The starting design is a minibinder of 84 residues that lays two helices against a largely helical target, a DUF7674 family protein from Burkholderia gladioli. Every structure and outcome here comes from a prediction model, and no binding has been measured.

Target sequence: MKVWRDFVDEFMRVDFLKSTINEFFDDWGEGGPMTVLFSSMGKRIVSQFNDCRDDDLILISNSIELAMIEGDAALKSLVATGILEAIYSKAHDDVLLWRRINGWLGQESRRYLVEWGGWAQQERD

Starting binder sequence: GMTPEEERIAEKQELIAALKEARRRLEELLRRRGEFDPEYVRKLGRALRKVEQLRDALEATRAVLADVPEELLAEVDEVLAEGQ

In silico complex, binder last:
């Protein structure tokens, strides 16, 4: 899974993400800013986290982590600045939810968020 | 390839440029209010959603969101309410 199109195809297997992806392309067409799509997916993951099936949560976390390990520069950037930053931004004020999401994320994903939000992360410790 | 920091900056710049273009489109649609266009409400709604989505993405990346005045968004909401 090295390019954003394969990543999006994998995410289509999760119903609430399929809806998000379909709505994005309906609004923007094929030329829309992909960071908007990835940010929207990150926000939906947070809002659905407590109601999400375990199999879907495993698929999502594995896809995100695999992209952070072996994705090309464009995919890594989209996952990091789109999905991961949106997850942090939406979840971090809910301490219990954030602990569960942070524990659910993979090692490379957590490493990115620590480096990105150092001052914000220090404030929560 | 670009460094992760260079990619992050480039994506913010792309989002800012897209927001400026989406704002211009929204302002154009507002100037055309009252013209006969059976798709006007749909076009205005889509333009508003694009602006809001771009603002949300920029906020998540901690970019400054000074490019879309709140008064413009309130005006669009008023026009959409009249079209329903």
């Amino acid at each position: 899974m090295k390019v954003w199109r394969d990543f999006v195809d994998e995410f289509m297997r999760v119903d609430f993400l399929k809806s998000t992806i379909n709505e994005f392309f309906d609004d923007w067409g094929e030329g829309g800013p992909m960071t908007v799509l990835f940010s929207s997916m990150g926000k939906r993951i947070v809002s659905q986290f407590n109601d999400c099936r375990d199999d879907d949560l495993i698929l999502i976390s594995n896809s995100i982590e695999l992209a952070m390990i072996e994705g090309d520069a464009a995919l890594k950037s989209l996952v990091a600045t789109g999905i991961l930053e949106a997850i942090y931004s939406k979840a971090h004020d809910d301490v219990l939810l954030w602990r569960r999401i942070n524990g659910w994320l993979g090692q490379e994903s957590r490493r990115y968020l620590v480096e990105w939000g150092g001052w914000a992360q220090q404030e929560r410790d | 390839g670009m460094t992760p920091e260079e990619e992050r900056i480039a994506e913010k710049q792309e989002l800012i440029a897209a927001l400026k273009e989406a704002r211009r489109r929204l302002e154009e649609l507002l100037r055309r209010r009252g013209e006969f266009d059976p798709e006007y409400v749909r076009k205005l709604g889509r333009a508003l959603r694009k602006v809001e989505q771009l603002r949300d993405a920029l906020e998540a990346t901690r970019a400054v969101l000074a490019d879309v005045p709140e008064e413009l968004l309130a005006e669009v909401d008023e026009v959409l309410a009249e079209g329903q």

On the binder's first helix, E11 hydrogen-bonds to target S77 and T81, with E7, R8 and L15 packing nearby. On its second, K50, L54 and A57 cover target W28 and V36, flanked by salt bridges from binder R49 to target D27 and from binder D56 to target K43.

The first design changes L to M at position 15, L to Q at 54 and A to E at 57. Its predicted association is strongly disfavored relative to the start, with no reliable pose. Binder L15 rests on target T35, L54 on W28 and V36, and A57 on V36. Polar groups at the latter two positions may suit this nonpolar patch poorly.

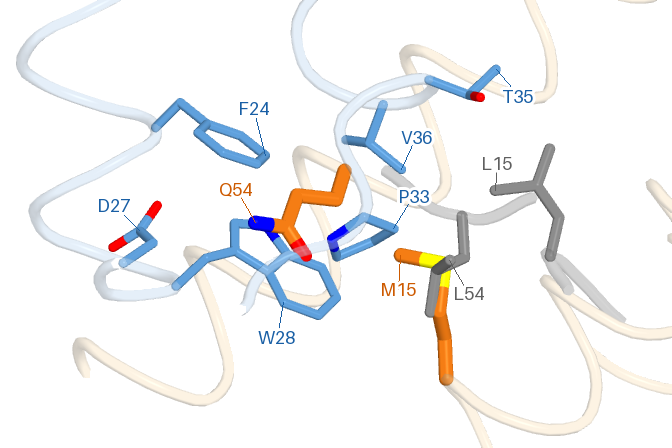
L to Q at 54 and L to M at 15, overlaid on the earlier pose, with old side chains gray, new ones orange and target residues, including W28, T35 and V36, blue. Throughout, dashed lines are the polar contacts of just the one model drawn; the description keeps to bonds found in a majority of the models.

As a result of E to Y at position 11 and A to H at 57, much predicted affinity is lost. The model cannot place this binder confidently. One ring replaces the carboxylate that bonds to target S77 and T81, and another may crowd target V36.

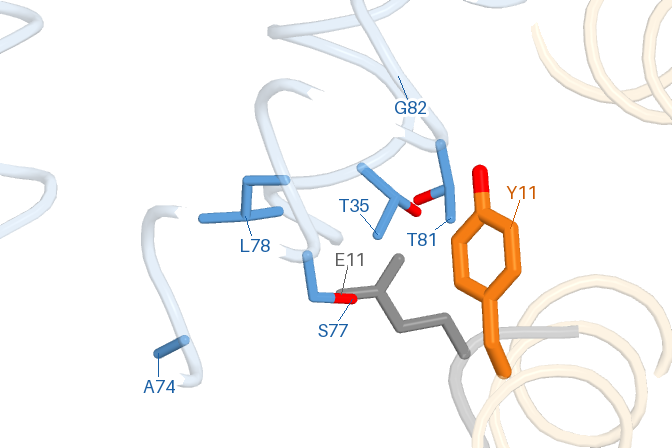
E to Y at 11, near target S77, L78 and T81.

Taken together, E to K at position 7, R to K at 55 and R to S at 62 appear binding-neutral in the model, so the start is kept. Binder K7 only grazes target A73, S62 gives up the arginine's contact with target W116, and position 55 stays unengaged. The lost contacts seem dispensable here.

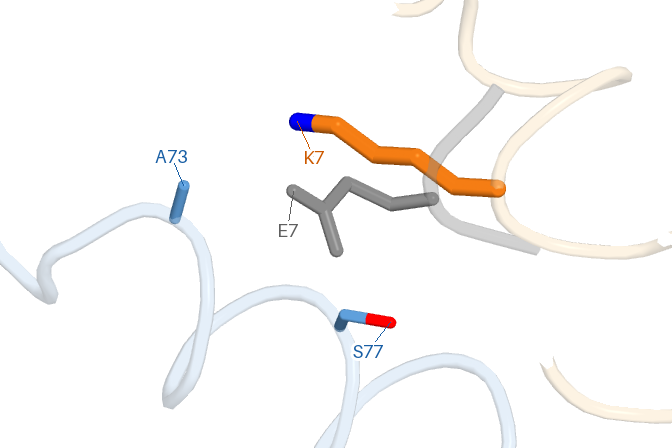
E to K at 7, beside target A73 and S77.

For the binder carrying A to Y at position 60, predicted association is favored over the start, making it the best design so far. The alanine touches only target A86, whereas tyrosine also reaches S39, S89 and K90. The added surface plausibly explains the gain.

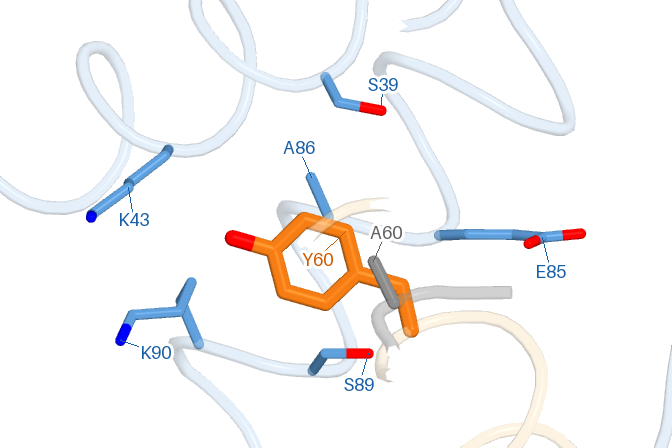
A to Y at 60, among target S39, A86, S89 and K90.

With Y to G at position 60 and V to A at 64, predicted affinity is lost, and the tyrosine design stays. Glycine surrenders the ring's packing, alanine drops the valine's contacts with target E85 and W116, and the pose shifts. Both side chains may have been steadying this end of the helix.

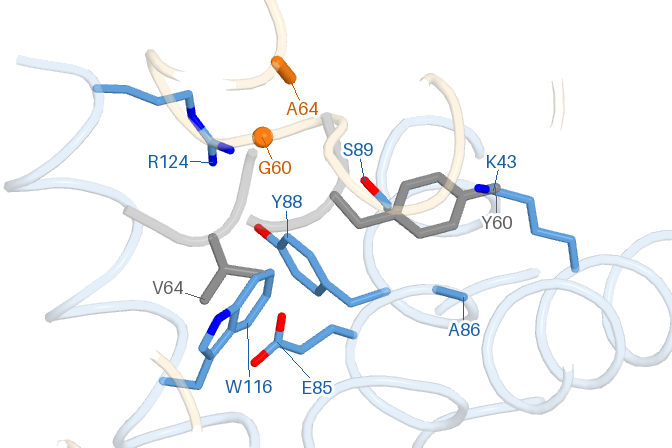
Y to G at 60 and V to A at 64, near target E85, A86, S89 and W116.

As a set, E to L at position 11, K to V at 50 and L to V at 65 appear to disfavor binding strongly, and the model finds no dependable pose. Leucine cannot hydrogen-bond to target S77 and T81, nor can valine replace the lysine's bond to the target D27 backbone. Binder L65 has no lasting contact to lose.

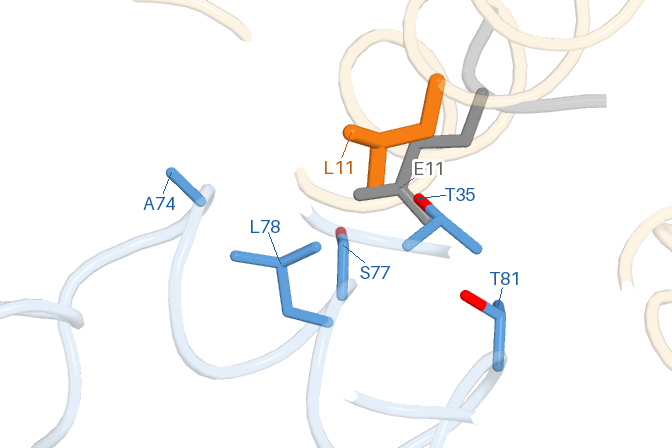
E to L at 11, facing target S77 and T81.

For the binder carrying E to I at position 7, A to G at 57 and L to A at 65, predicted association is heavily disfavored relative to the best design so far. No clear pose emerges. The original residues touch the target lightly or not at all, so contacts explain little, though glycine may destabilize the second helix.

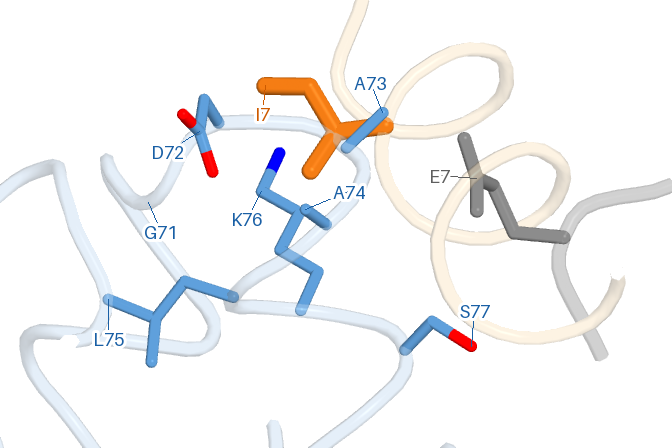
E to I at 7, overlaid on the earlier pose near target A73, A74 and S77.

Following P to I at position 4 and E to K at 59, predicted affinity is gained, and both are carried forward. Unlike the proline, binder I4 packs against target A73 and K76, while position 59 remains out of contact. Binder E14 also meets target P33, and Y60 slips off target K90. The new packing is a plausible cause, although neither substitution is tested alone.

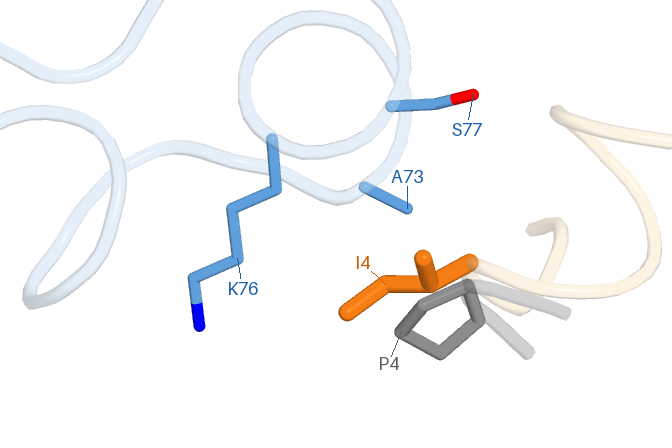
P to I at 4, against target A73, K76 and S77.

On this background, Y to G at position 60 and V to A at 64 appear to favor binding in the model, and both are kept. Binder Y60 now only brushes target S89 and W116, and V64 has no steady partner, so trimming them sacrifices little. Binder K50 regains a hydrogen bond to the target D27 backbone that the previous step removed. Notice that the same pair can have opposite effects as its surroundings change.

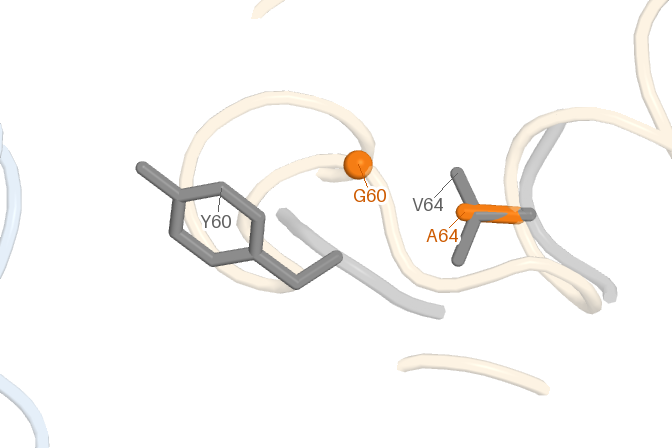
Y to G at 60 and V to A at 64, with the old binder overlaid on the new pose and no target residue near enough to draw.

For the binder carrying M to H at position 2, E to F at 11 and K to I at 12, predicted association is disfavored relative to the best design so far. Contacts at positions 2 and 12 are unchanged. Binder F11 packs on target A74, S77 and L78, which apparently does not repay the lost hydrogen bonds to S77 and T81.

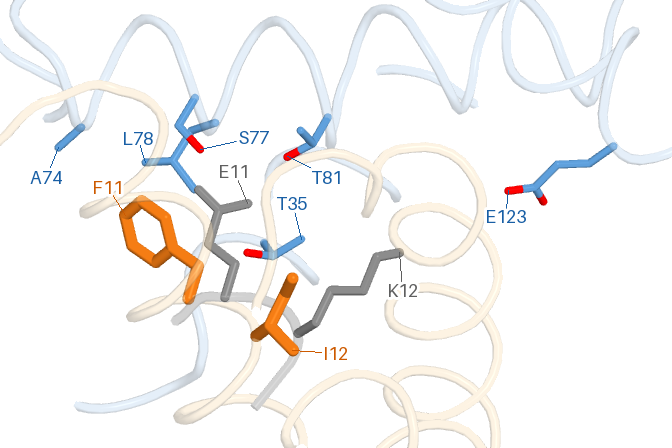
E to F at 11 and K to I at 12, near target A74, S77, L78 and T81.

As a result of E to Y at position 7 and A to V at 66, predicted affinity is lost, and the pair is set aside. Binder Y7 adds target S77 to its contacts with A73 and A74, and V66 reaches target W116. However, binder E11 loses its packing on target S77 and L15 leaves target P33. The contacts offer no clear explanation.

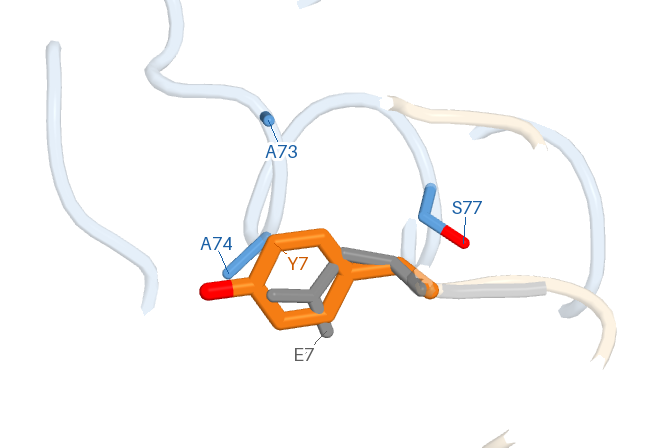
E to Y at 7, over target A73, A74 and S77.

Together, E to Y at position 7, R to I at 8 and Q to N at 53 appear to favor binding in the model, giving a new best design so far. Binder Y7 covers target A73 and A74, and I8 keeps the contact with target T81 without burying a charge. The shorter N53 leaves target W28 and V36 and hydrogen-bonds to K43. The credit cannot be divided among them.

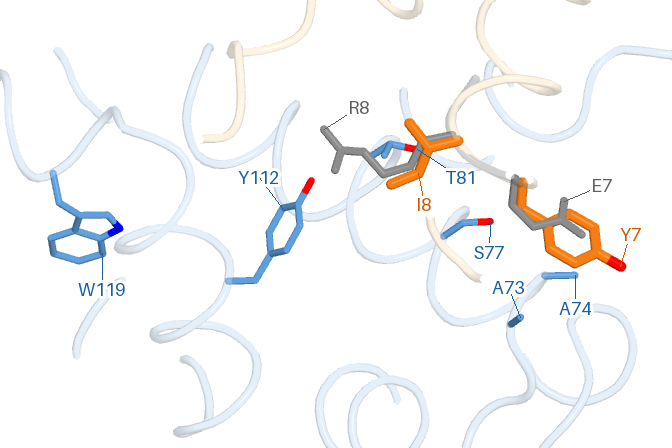
E to Y at 7 and R to I at 8, near target A73, A74, T81 and W119.

For the binder carrying K to A at position 12 and A to V at 66, predicted association is strongly favored over the best design so far, which it replaces. Binder K12 only skims target E85, and alanine makes no steady contact. Binder V66 packs on target W116, as it did in a design that fared worse, so that contact alone does not explain the gain.

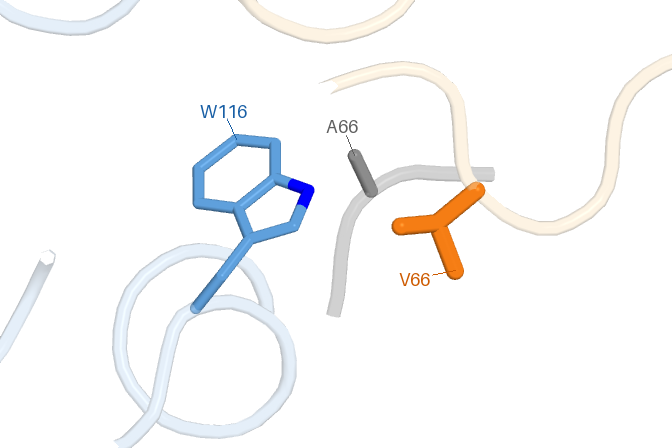
A to V at 66, beside target W116.

With E to Y at position 14 and L to I at 15, predicted affinity falls sharply. Binder Y14 bonds to the target G31 backbone and packs on G32 and P33, while I15 retains only T35. More tellingly, binder E11 abandons target S77 and T81 for T35. Substitutions can apparently do harm by redirecting a neighbor.

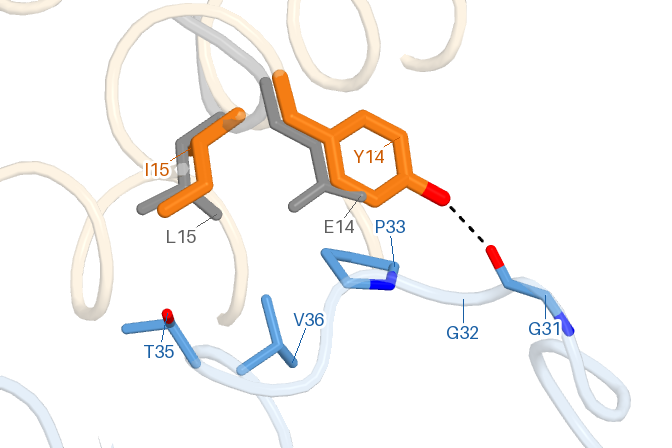
E to Y at 14 and L to I at 15, near target G31, G32, P33 and T35.

Taken on its own, V to N at position 66 appears binding-neutral in the model, and valine stays. Asparagine packs on target W116 too, suggesting that this loop position needs no strictly hydrophobic side chain.

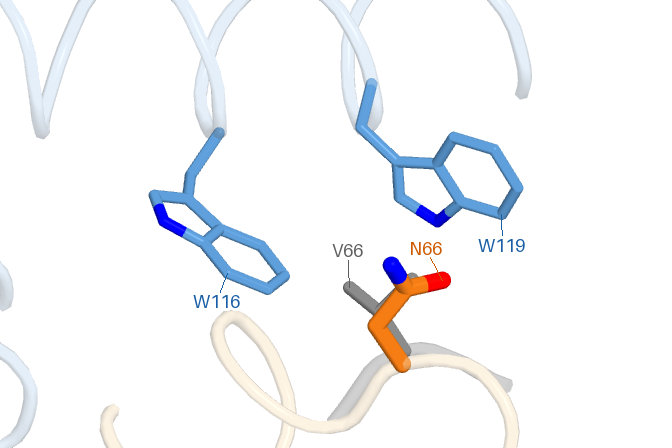
V to N at 66, near target W116 and W119.

For the binder carrying E to Q at position 5, predicted association is on par with the best design so far, which keeps its glutamate. Glutamine loses the salt bridge to target R124. That pairing seems to contribute little, as is common for surface salt bridges.

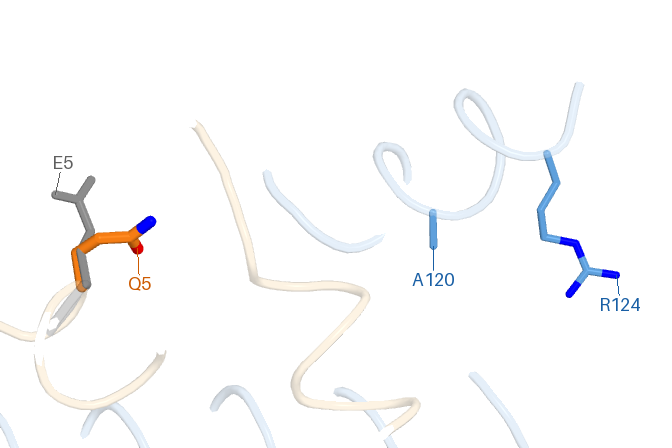
E to Q at 5, near target A120 and R124.

As a result of L to W at position 15 and R to Q at 46, a great deal of predicted affinity is lost, along with any reliable pose. Tryptophan may be too bulky for the leucine's place against target P33 and T35, and neutral glutamine cannot form the arginine's salt bridges to target D26 and D27.

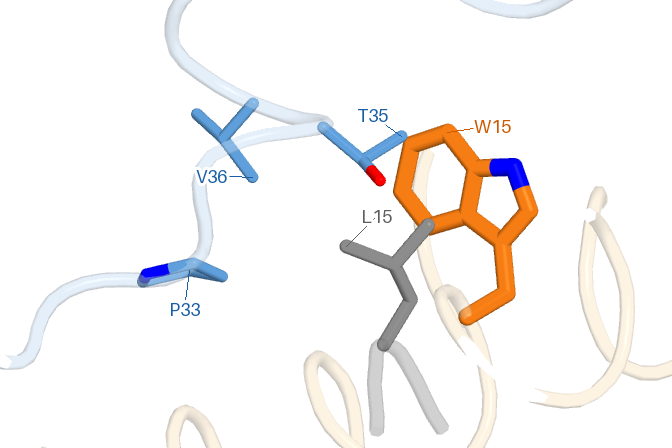
L to W at 15, by target P33, T35 and V36.

As a pair, N to T at position 53 and A to N at 63 appear to disfavor binding in the model. Binder T53 trades the hydrogen bond to target K43 for packing on W28 and V36, and N63 reaches target W116 and A120. Binder R46 also loses its salt bridge to target D27, so polar losses may outweigh the extra packing.

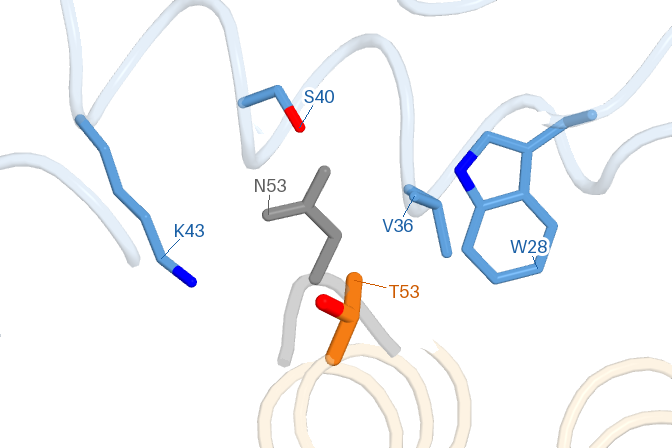
N to T at 53, among target W28, V36, S40 and K43.

The overall best design carries I4, Y7, I8, A12, N53, K59, G60, A64 and V66. It is predicted to bind far better than the start, with a confidently modelled interface.

Final binder sequence: GMTIEEYIIAEAQELIAALKEARRRLEELLRRRGEFDPEYVRKLGRALRKVENLRDALKGTRAALVDVPEELLAEVDEVLAEGQ

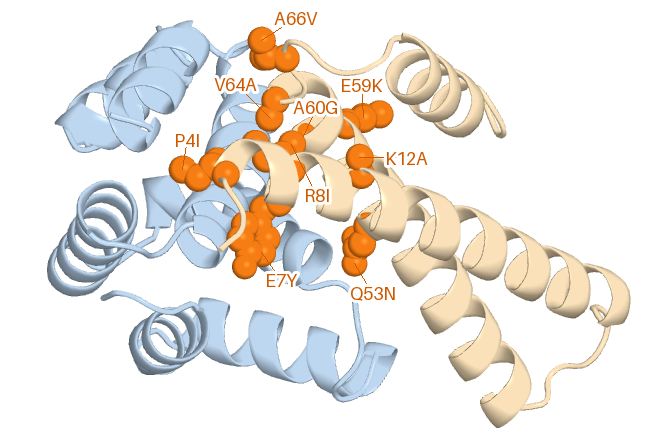
The final complex, with the target pale blue, the binder pale orange and side chains that differ from the start as orange spheres.

For this target, the predictions favor a first helix with glutamate at position 11, hydrogen-bonding to target S77 and T81. Around it they favor isoleucines at 4 and 8 and tyrosine at 7, covering the target surface from A73 to T81 and reaching W116 and W119, with leucine at 15 against target P33 and T35.

On the second helix, they favor positive side chains at 46, 49 and 50 facing target E23, D26 and D27, leucine at 54 and a small alanine at 57 over target V36, and N53 and D56 as polar partners for target K43. Binder positions 5 and 66 tolerate some change, and the value of bulk at 60 depends on context. The predictions argue against displacing binder E11, replacing L15 or A57, or removing the charge at 46, although each of these warnings rests on designs with several substitutions.